Shaping a minibinder against an ASCH domain

The target is an ASCH domain-containing protein from Nostocales, possibly just one domain of it, and the binder has 68 residues. The structures and binding effects described here, however plausible, are predicted and not measured.

Target sequence: MIFSFSLTNKLSEQLNKPNPLLTGAKTVTRRNWSEKHAQQIVCAYQKGNGTHQAWSNMPYVKGAYRMGFVSLTSVPVFEKLANMPEEDVLAEGGLWASKQEFIEFIKMTPNDFVWVVRFKFFN

Starting design: MTLEEVLKSFSPEKREVAIKFLEAYKMYNDGDLEQNYEELKKSFGKYADLFDEVEEILWKAGIIKMDV

Predicted complex (target, then binder):
Amino acid sequence: MIFSFSLTNKLSEQLNKPNPLLTGAKTVTRRNWSEKHAQQIVCAYQKGNGTHQAWSNMPYVKGAYRMGFVSLTSVPVFEKLANMPEEDVLAEGGLWASKQEFIEFIKMTPNDFVWVVRFKFFN
Amino acid sequence: MTLEEVLKSFSPEKREVAIKFLEAYKMYNDGDLEQNYEELKKSFGKYADLFDEVEEILWKAGIIKMDV
């Protein structure tokens, strides 16, 4: 499967900071997937197939390239954003001052639910 | 803004790109993208340069969510 990290790349560049995916600081991502998409990833993980492609953007975007891979370190879980641990702001890449700033940046609310995906990046 | 309002605000060319983008966005969220990637890439063709602008407008309007 394909994981795009377009906002991580754009924001780290905008802030003139090291890309947290490339440094290894980013170990979690929150995805707004359909149940179908999420179950494909969950089922693959349960079968021992937890490695996916990491892309700079979606592959049909001009200039997009495969940055490397992500290997899931746990099964994806469906969680309310209000329940996000504050320490996950760092694990998301540390580009925000708080959980609330992160939630606002991704244009969601504390009452929204997302798939929480924990991983290790490698290239 | 509603999806209909956002689409009406685009020029005809950008509206066509937005419709194709939303099809790709749906396929991605449904887990179908890898199966249809090459066909989808062909369908953007000459509109590939408009993609980033259209994506940003749809994101700012709250029509889509983007990945961190």

The binder's second helix sets Y28 and N29 against target R31, S34 and H37. Its third and fourth helices gather around the target loop from M58 to K62, and its tail reaches target L7, R31 and W96. Each step makes substitutions in the binder and is compared with the parent sequence, the best design so far.

The first step makes Y to L at position 28, E to R at 34 and F to P at 51. Y28 hydrogen-bonds to target R31 and H37, E34 holds target M1 and I2, and F51 rests on target Y60 and V61. Is this harmful or helpful to the complex? Harmful, by prediction, and the variant finds no reliable placement. Proline may disrupt the fourth helix, but any of the three could be responsible.

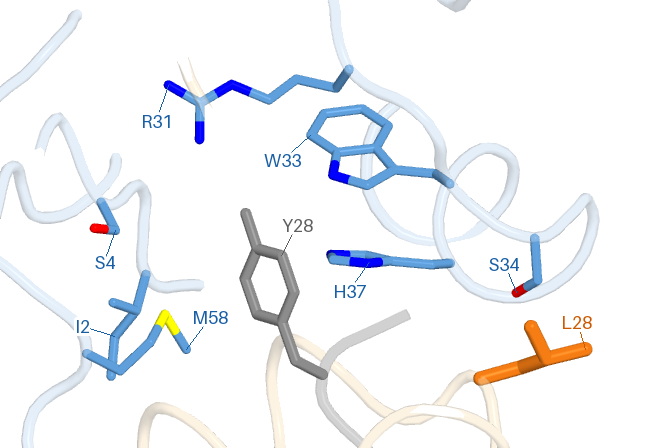
Y to L at position 28, overlaid on the parent's pose near target R31, H37 and M58, with the old side chain gray, the new one orange and target residues blue. Each close-up shows one of several predicted models, with close polar atoms joined by dashes; the text goes by what most predictions agree on, which may be fewer bonds.

Next come D to P at position 32, which forms a salt bridge with target K36, and K to A at 65, which lies against target K107 and M108. True or false: this variant binds less tightly than the parent sequence. False; predicted binding is roughly equal, and the parent stays. P32 only grazes target Q40 and A65 has no lasting partner, so both old contacts seem dispensable or offset by shifts elsewhere.

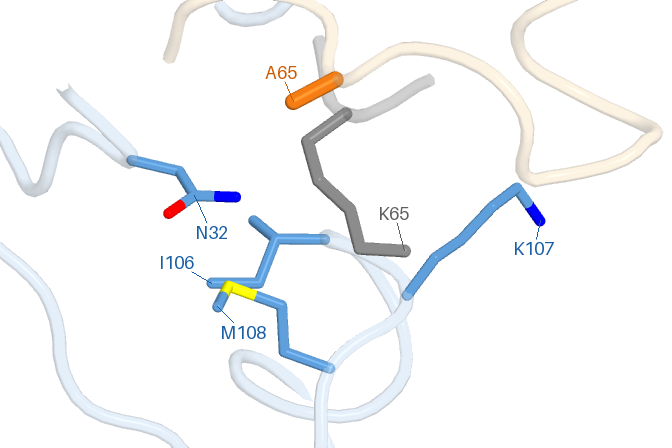
K to A at position 65, beside target K107 and M108.

Binder E34 bonds to the backbone of target M1 and I2, while Y37 bonds to that of target P59 and covers P59 and Y60. Do E to V at position 34 and Y to L at 37 improve recognition? No; modelled recognition is about unchanged, and neither is kept. V34 loses contact, while L37 still covers both residues, suggesting that these hydrogen bonds are not essential.

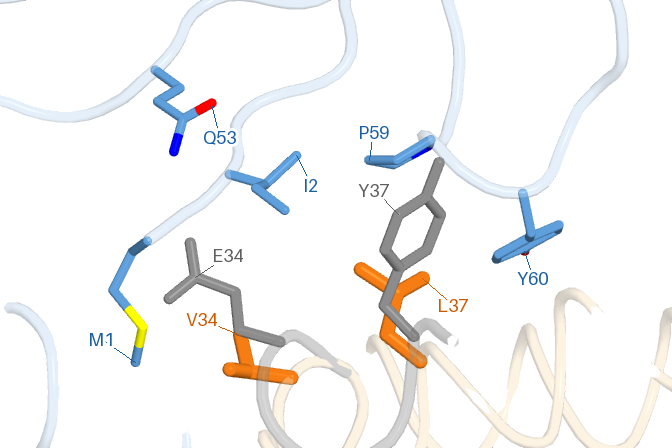
E to V at position 34 and Y to L at 37, near target M1, I2, P59 and Y60.

Binder Y28 hydrogen-bonds to target R31, and W59 leans on target L7 and K107. Might Y to F at position 28 with W to M at 59 make a weaker binder? Yes, it is predicted to be weaker, with no dependable pose. Losing either the tyrosine hydroxyl or the broad tryptophan ring could explain this.

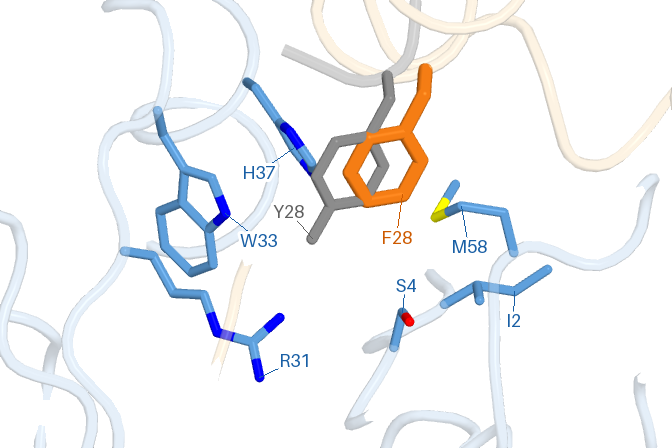
Y to F at position 28, near target R31, H37 and M58.

Binder M27 has no regular partner, and N29 makes backbone hydrogen bonds with target S34. Are M to L at position 27 and N to Y at 29 likely to harm binding? No, they are predicted to help greatly, and both enter the parent sequence. Y29 keeps the backbone bonds and lays its ring against target N32, W33 and S34. That added surface is the likelier cause, since L27 stays off the interface, though neither is tested alone.

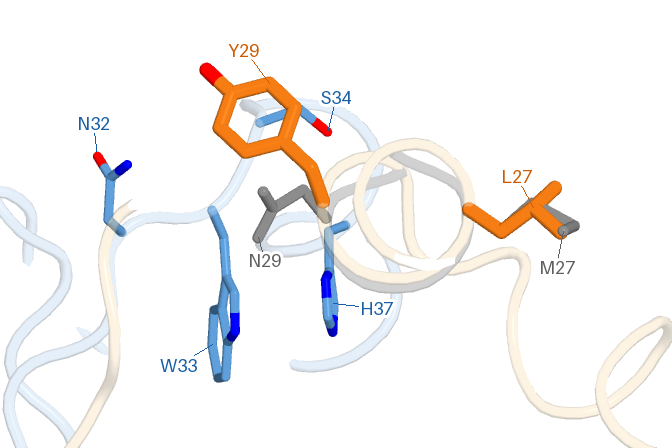
M to L at position 27 and N to Y at 29, with target N32, W33 and S34.

In this parent, Y37 rests on target P59. Is Y to L at position 37, by itself, harmful or helpful? Helpful in the prediction, so it is kept. L37 touches both target P59 and Y60, and binder Y28 regains a bond to target R31. A compact nonpolar side chain may fit this loop better. Its earlier neutral result came with V34 and a different parent.

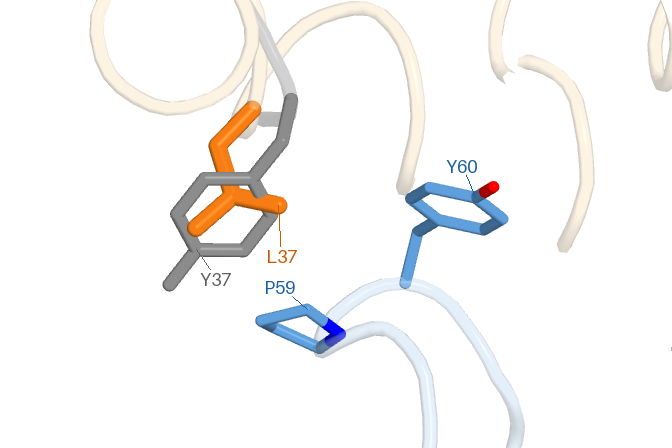
Y to L at position 37, against target P59 and Y60.

The next step makes Y to L at position 29, which covers target N32 and W33, and E to K at 34, which holds target M1 and I2. True or false: the variant binds less tightly. True, predicted binding is far weaker. L29 retains its backbone bonds but loses the packing, and K34 only brushes target I2 and Q53. The missing ring is a plausible cause, although this pair cannot establish it.

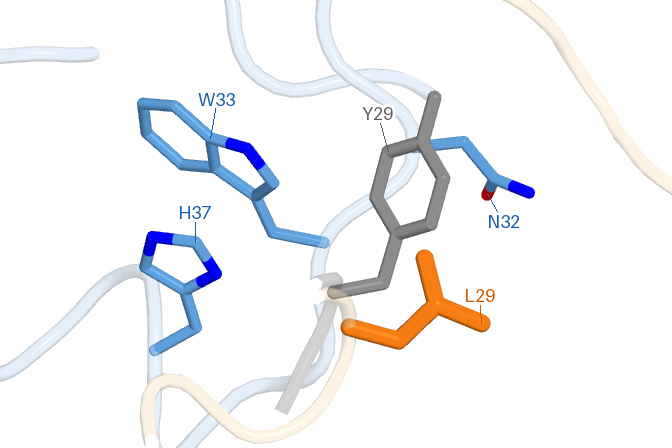
Y to L at position 29, near target N32, W33 and H37.

Binder E34 bonds to the backbone of target M1, and K60 skims target K107. Do E to Q at position 34 and K to R at 60 improve recognition? No, computed recognition worsens. Q34 keeps only its contact with target I2, and R60 still just skims K107. Arginine leaves a positive charge near that lysine, but these small contact changes do not clearly explain the decline.

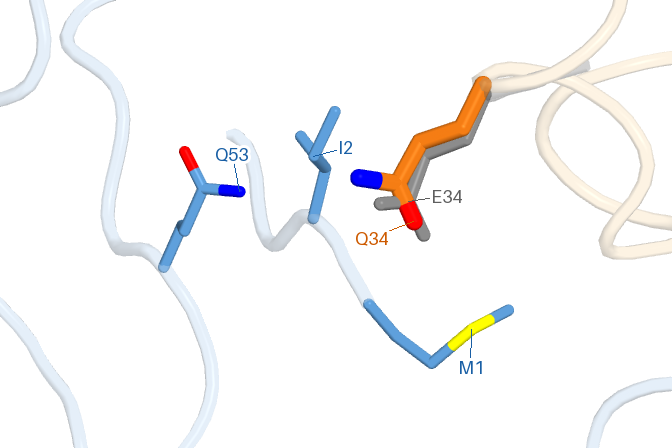
E to Q at position 34, near target M1 and I2.

Binder L33 sits against target I2 and Y60, and K60 hardly reaches target K107. Would L to F at position 33 with K to Q at 60 weaken binding? It is predicted to strengthen it, and both carry forward. F33 spans target I2, M58 and P59, while Q60 hydrogen-bonds to K107. Fuller hydrophobic packing and relief of like-charge repulsion could each contribute.

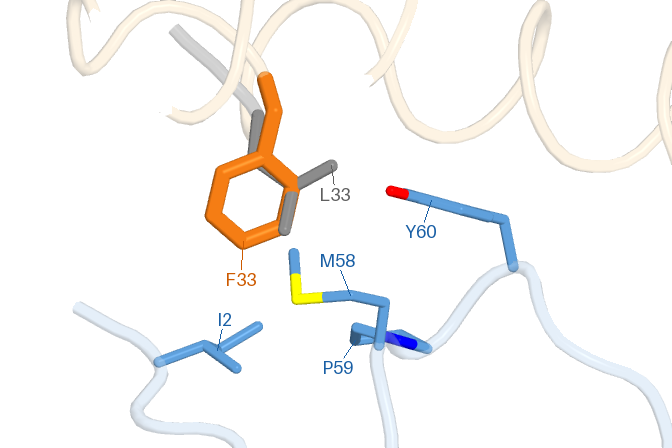
L to F at position 33, among target I2, M58, P59 and Y60.

Binder D30 lies loosely near target K36 and H37, F44 rests on target Y60, and D67 contacts target R31 and N32. Are D to E at position 30, F to K at 44 and D to Y at 67 likely to be harmful? Yes, predicted binding falls sharply, and no convincing pose emerges. A charge against Y60 or a bulky ring beside R31 may be at fault, but E30 cannot be excluded.

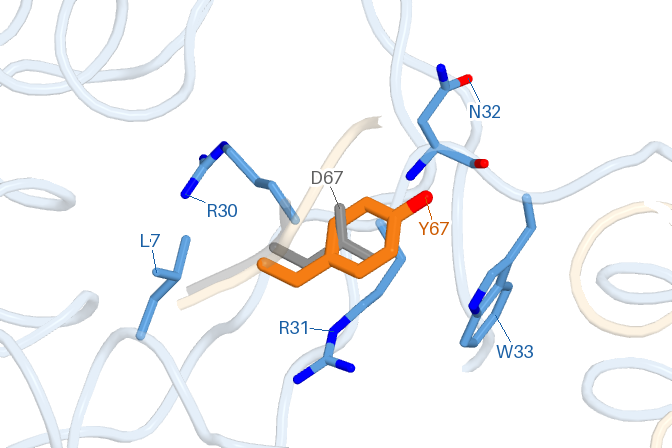
D to Y at position 67, near target R31 and N32.

Another step combines D to E at position 30, Q to I at 60 and D to N at 67. D30 grazes target K36 and H37, Q60 bonds to target K107, and D67 bonds to target N32. Is this harmful or helpful? Very harmful, according to the prediction. E30 remains peripheral, I60 cannot make the K107 bond, and N67 keeps only its bond to the N32 backbone. The lost polar contacts may matter, as may E30, which is shared with the previous step.

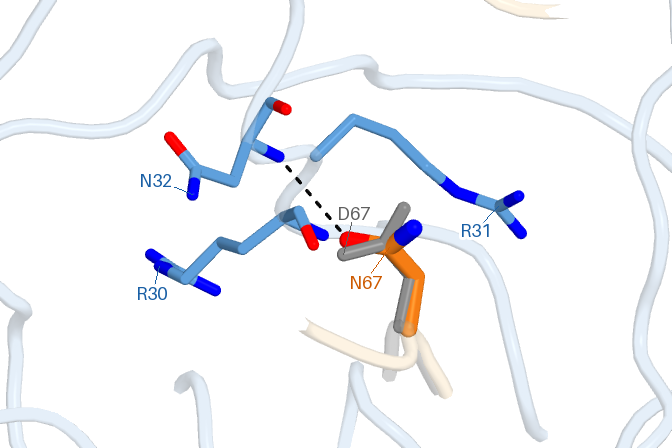
D to N at position 67, beside target R31 and N32.

Binder F51 covers target Y60 and V61, and E55 pairs with target K10. True or false: F to H at position 51 with E to L at 55 loosens binding. True, predicted binding is weaker. H51 keeps both neighbors, while L55 loses contact. The cost may lie in the broken salt bridge or in a more polar ring on a hydrophobic patch.

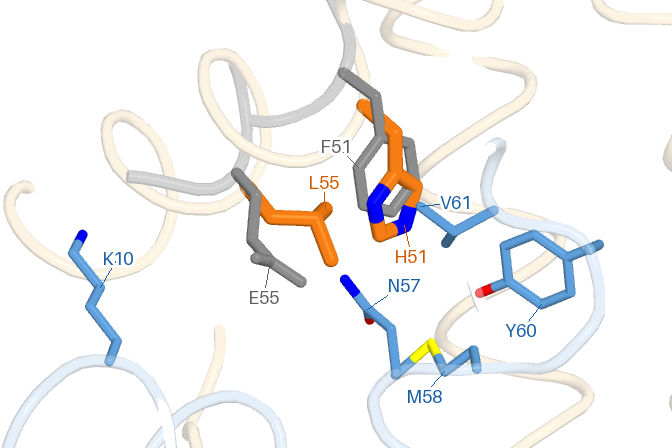
F to H at position 51 and E to L at 55, near target K10, Y60 and V61.

Binder F21 has no stable contact, F51 lies on target Y60 and V61, and D52 pairs with target K10. Do F to L at positions 21 and 51 and D to L at 52 improve recognition? Yes, modelled recognition improves, and all three are kept. L21 brushes Y60, L51 preserves the packing, and L52 joins it on V61. Extra nonpolar coverage may outweigh the lost salt bridge.

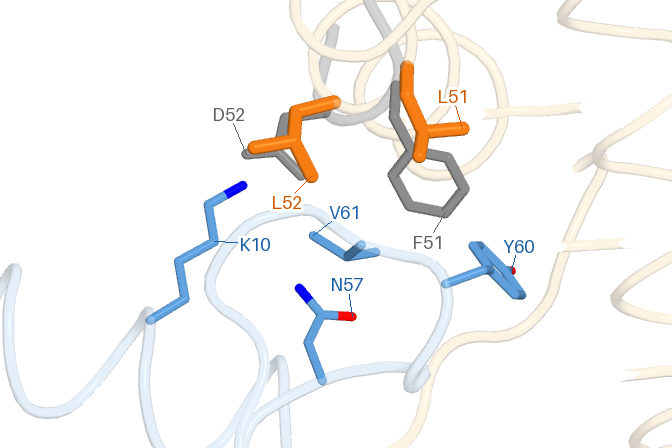
F to L at position 51 and D to L at 52, near target K10, Y60 and V61.

Binder A48 touches target K62, while D67 has a backbone bond with target L7 and a salt bridge with target R31. Might A to Q at position 48 with D to P at 67 make a weaker binder? It makes a stronger one in the prediction, and becomes the parent sequence. Q48 bonds to the backbone of target Y60 and K62 and lies along V61. P67 only packs against R31, but may stiffen the tail. Their separate shares are unknown.

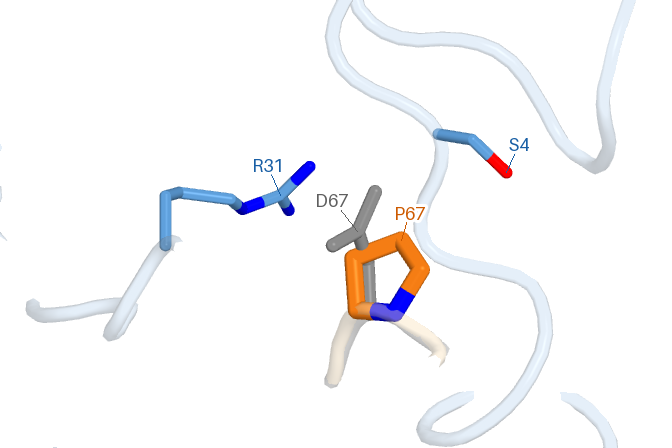
D to P at position 67, with target S4 and R31.

Binder Y29 covers target N32 and W33, and E34 holds target M1 and I2. Are Y to F at position 29 and E to D at 34 likely to be harmful? No, they are predicted to be about neutral, and the parent stays. F29 reproduces the tyrosine's contacts, suggesting that the ring matters more than the hydroxyl. The shorter D34 scarcely reaches its partners.

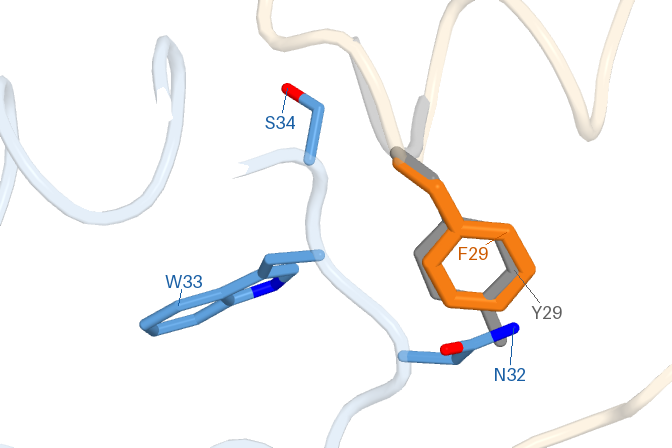
Y to F at position 29, against target N32, W33 and S34.

Binder A24 sits against target Y60, and E34 bonds to the backbone of target I2. Is A to F at position 24 with E to I at 34 harmful or helpful? Strongly harmful, as computed. F24 reaches target M58 and Y60, and I34 still touches I2, but binder Y25 loses M58 and Y28 loses its bonds to target S4 and R31. The large ring may crowd these neighbors away.

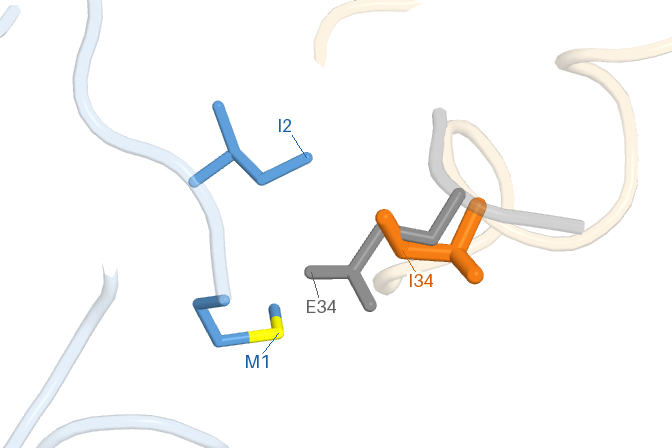
E to I at position 34, near target M1 and I2.

Binder E34 packs against target M1 and I2 and bonds to the I2 backbone. True or false: E to K at position 34 alone loosens binding. False; predicted binding is roughly equal, and the parent stays. K34 retains only the packing on I2. This tolerance points to L29 as the cause of the large loss when the two came together, although the parent differed then.

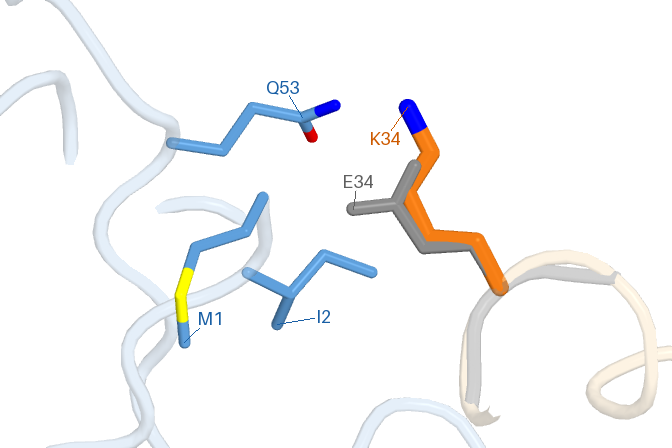
E to K at position 34, near target M1, I2 and Q53.

The best design carries L21, L27, Y29, F33, L37, Q48, L51, L52, Q60 and P67. It has a confidently modelled interface and is predicted to bind far better than the start.

Final design: MTLEEVLKSFSPEKREVAIKLLEAYKLYYDGDFEQNLEELKKSFGKYQDLLLEVEEILWQAGIIKMPV

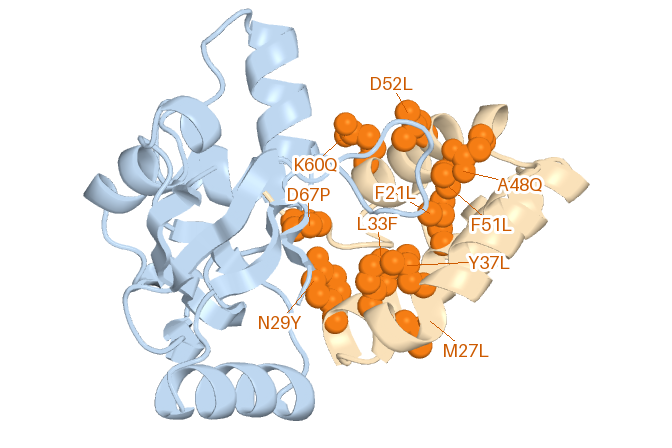
The final complex, with the target pale blue, the binder pale orange and side chains that differ from the start as orange spheres.

What does this target want? The predictions favor nonpolar coverage of its M58 to V61 loop, supplied by binder F33, L37, F44 and L51, and an aromatic ring at binder position 29 against target N32 and W33. Glutamines at binder positions 48 and 60 suit the loop's backbone and target K107, respectively. Binder Y28, W59 and V68 contact the target in both the starting and final designs and seem worth preserving, whereas position 34 tolerates even a charge reversal.

The predictions argue against losing the ring at binder position 29 and, less certainly because the substitutions came in groups, against bulk at 24, charge at 44, proline or histidine at 51, and glutamate at 30.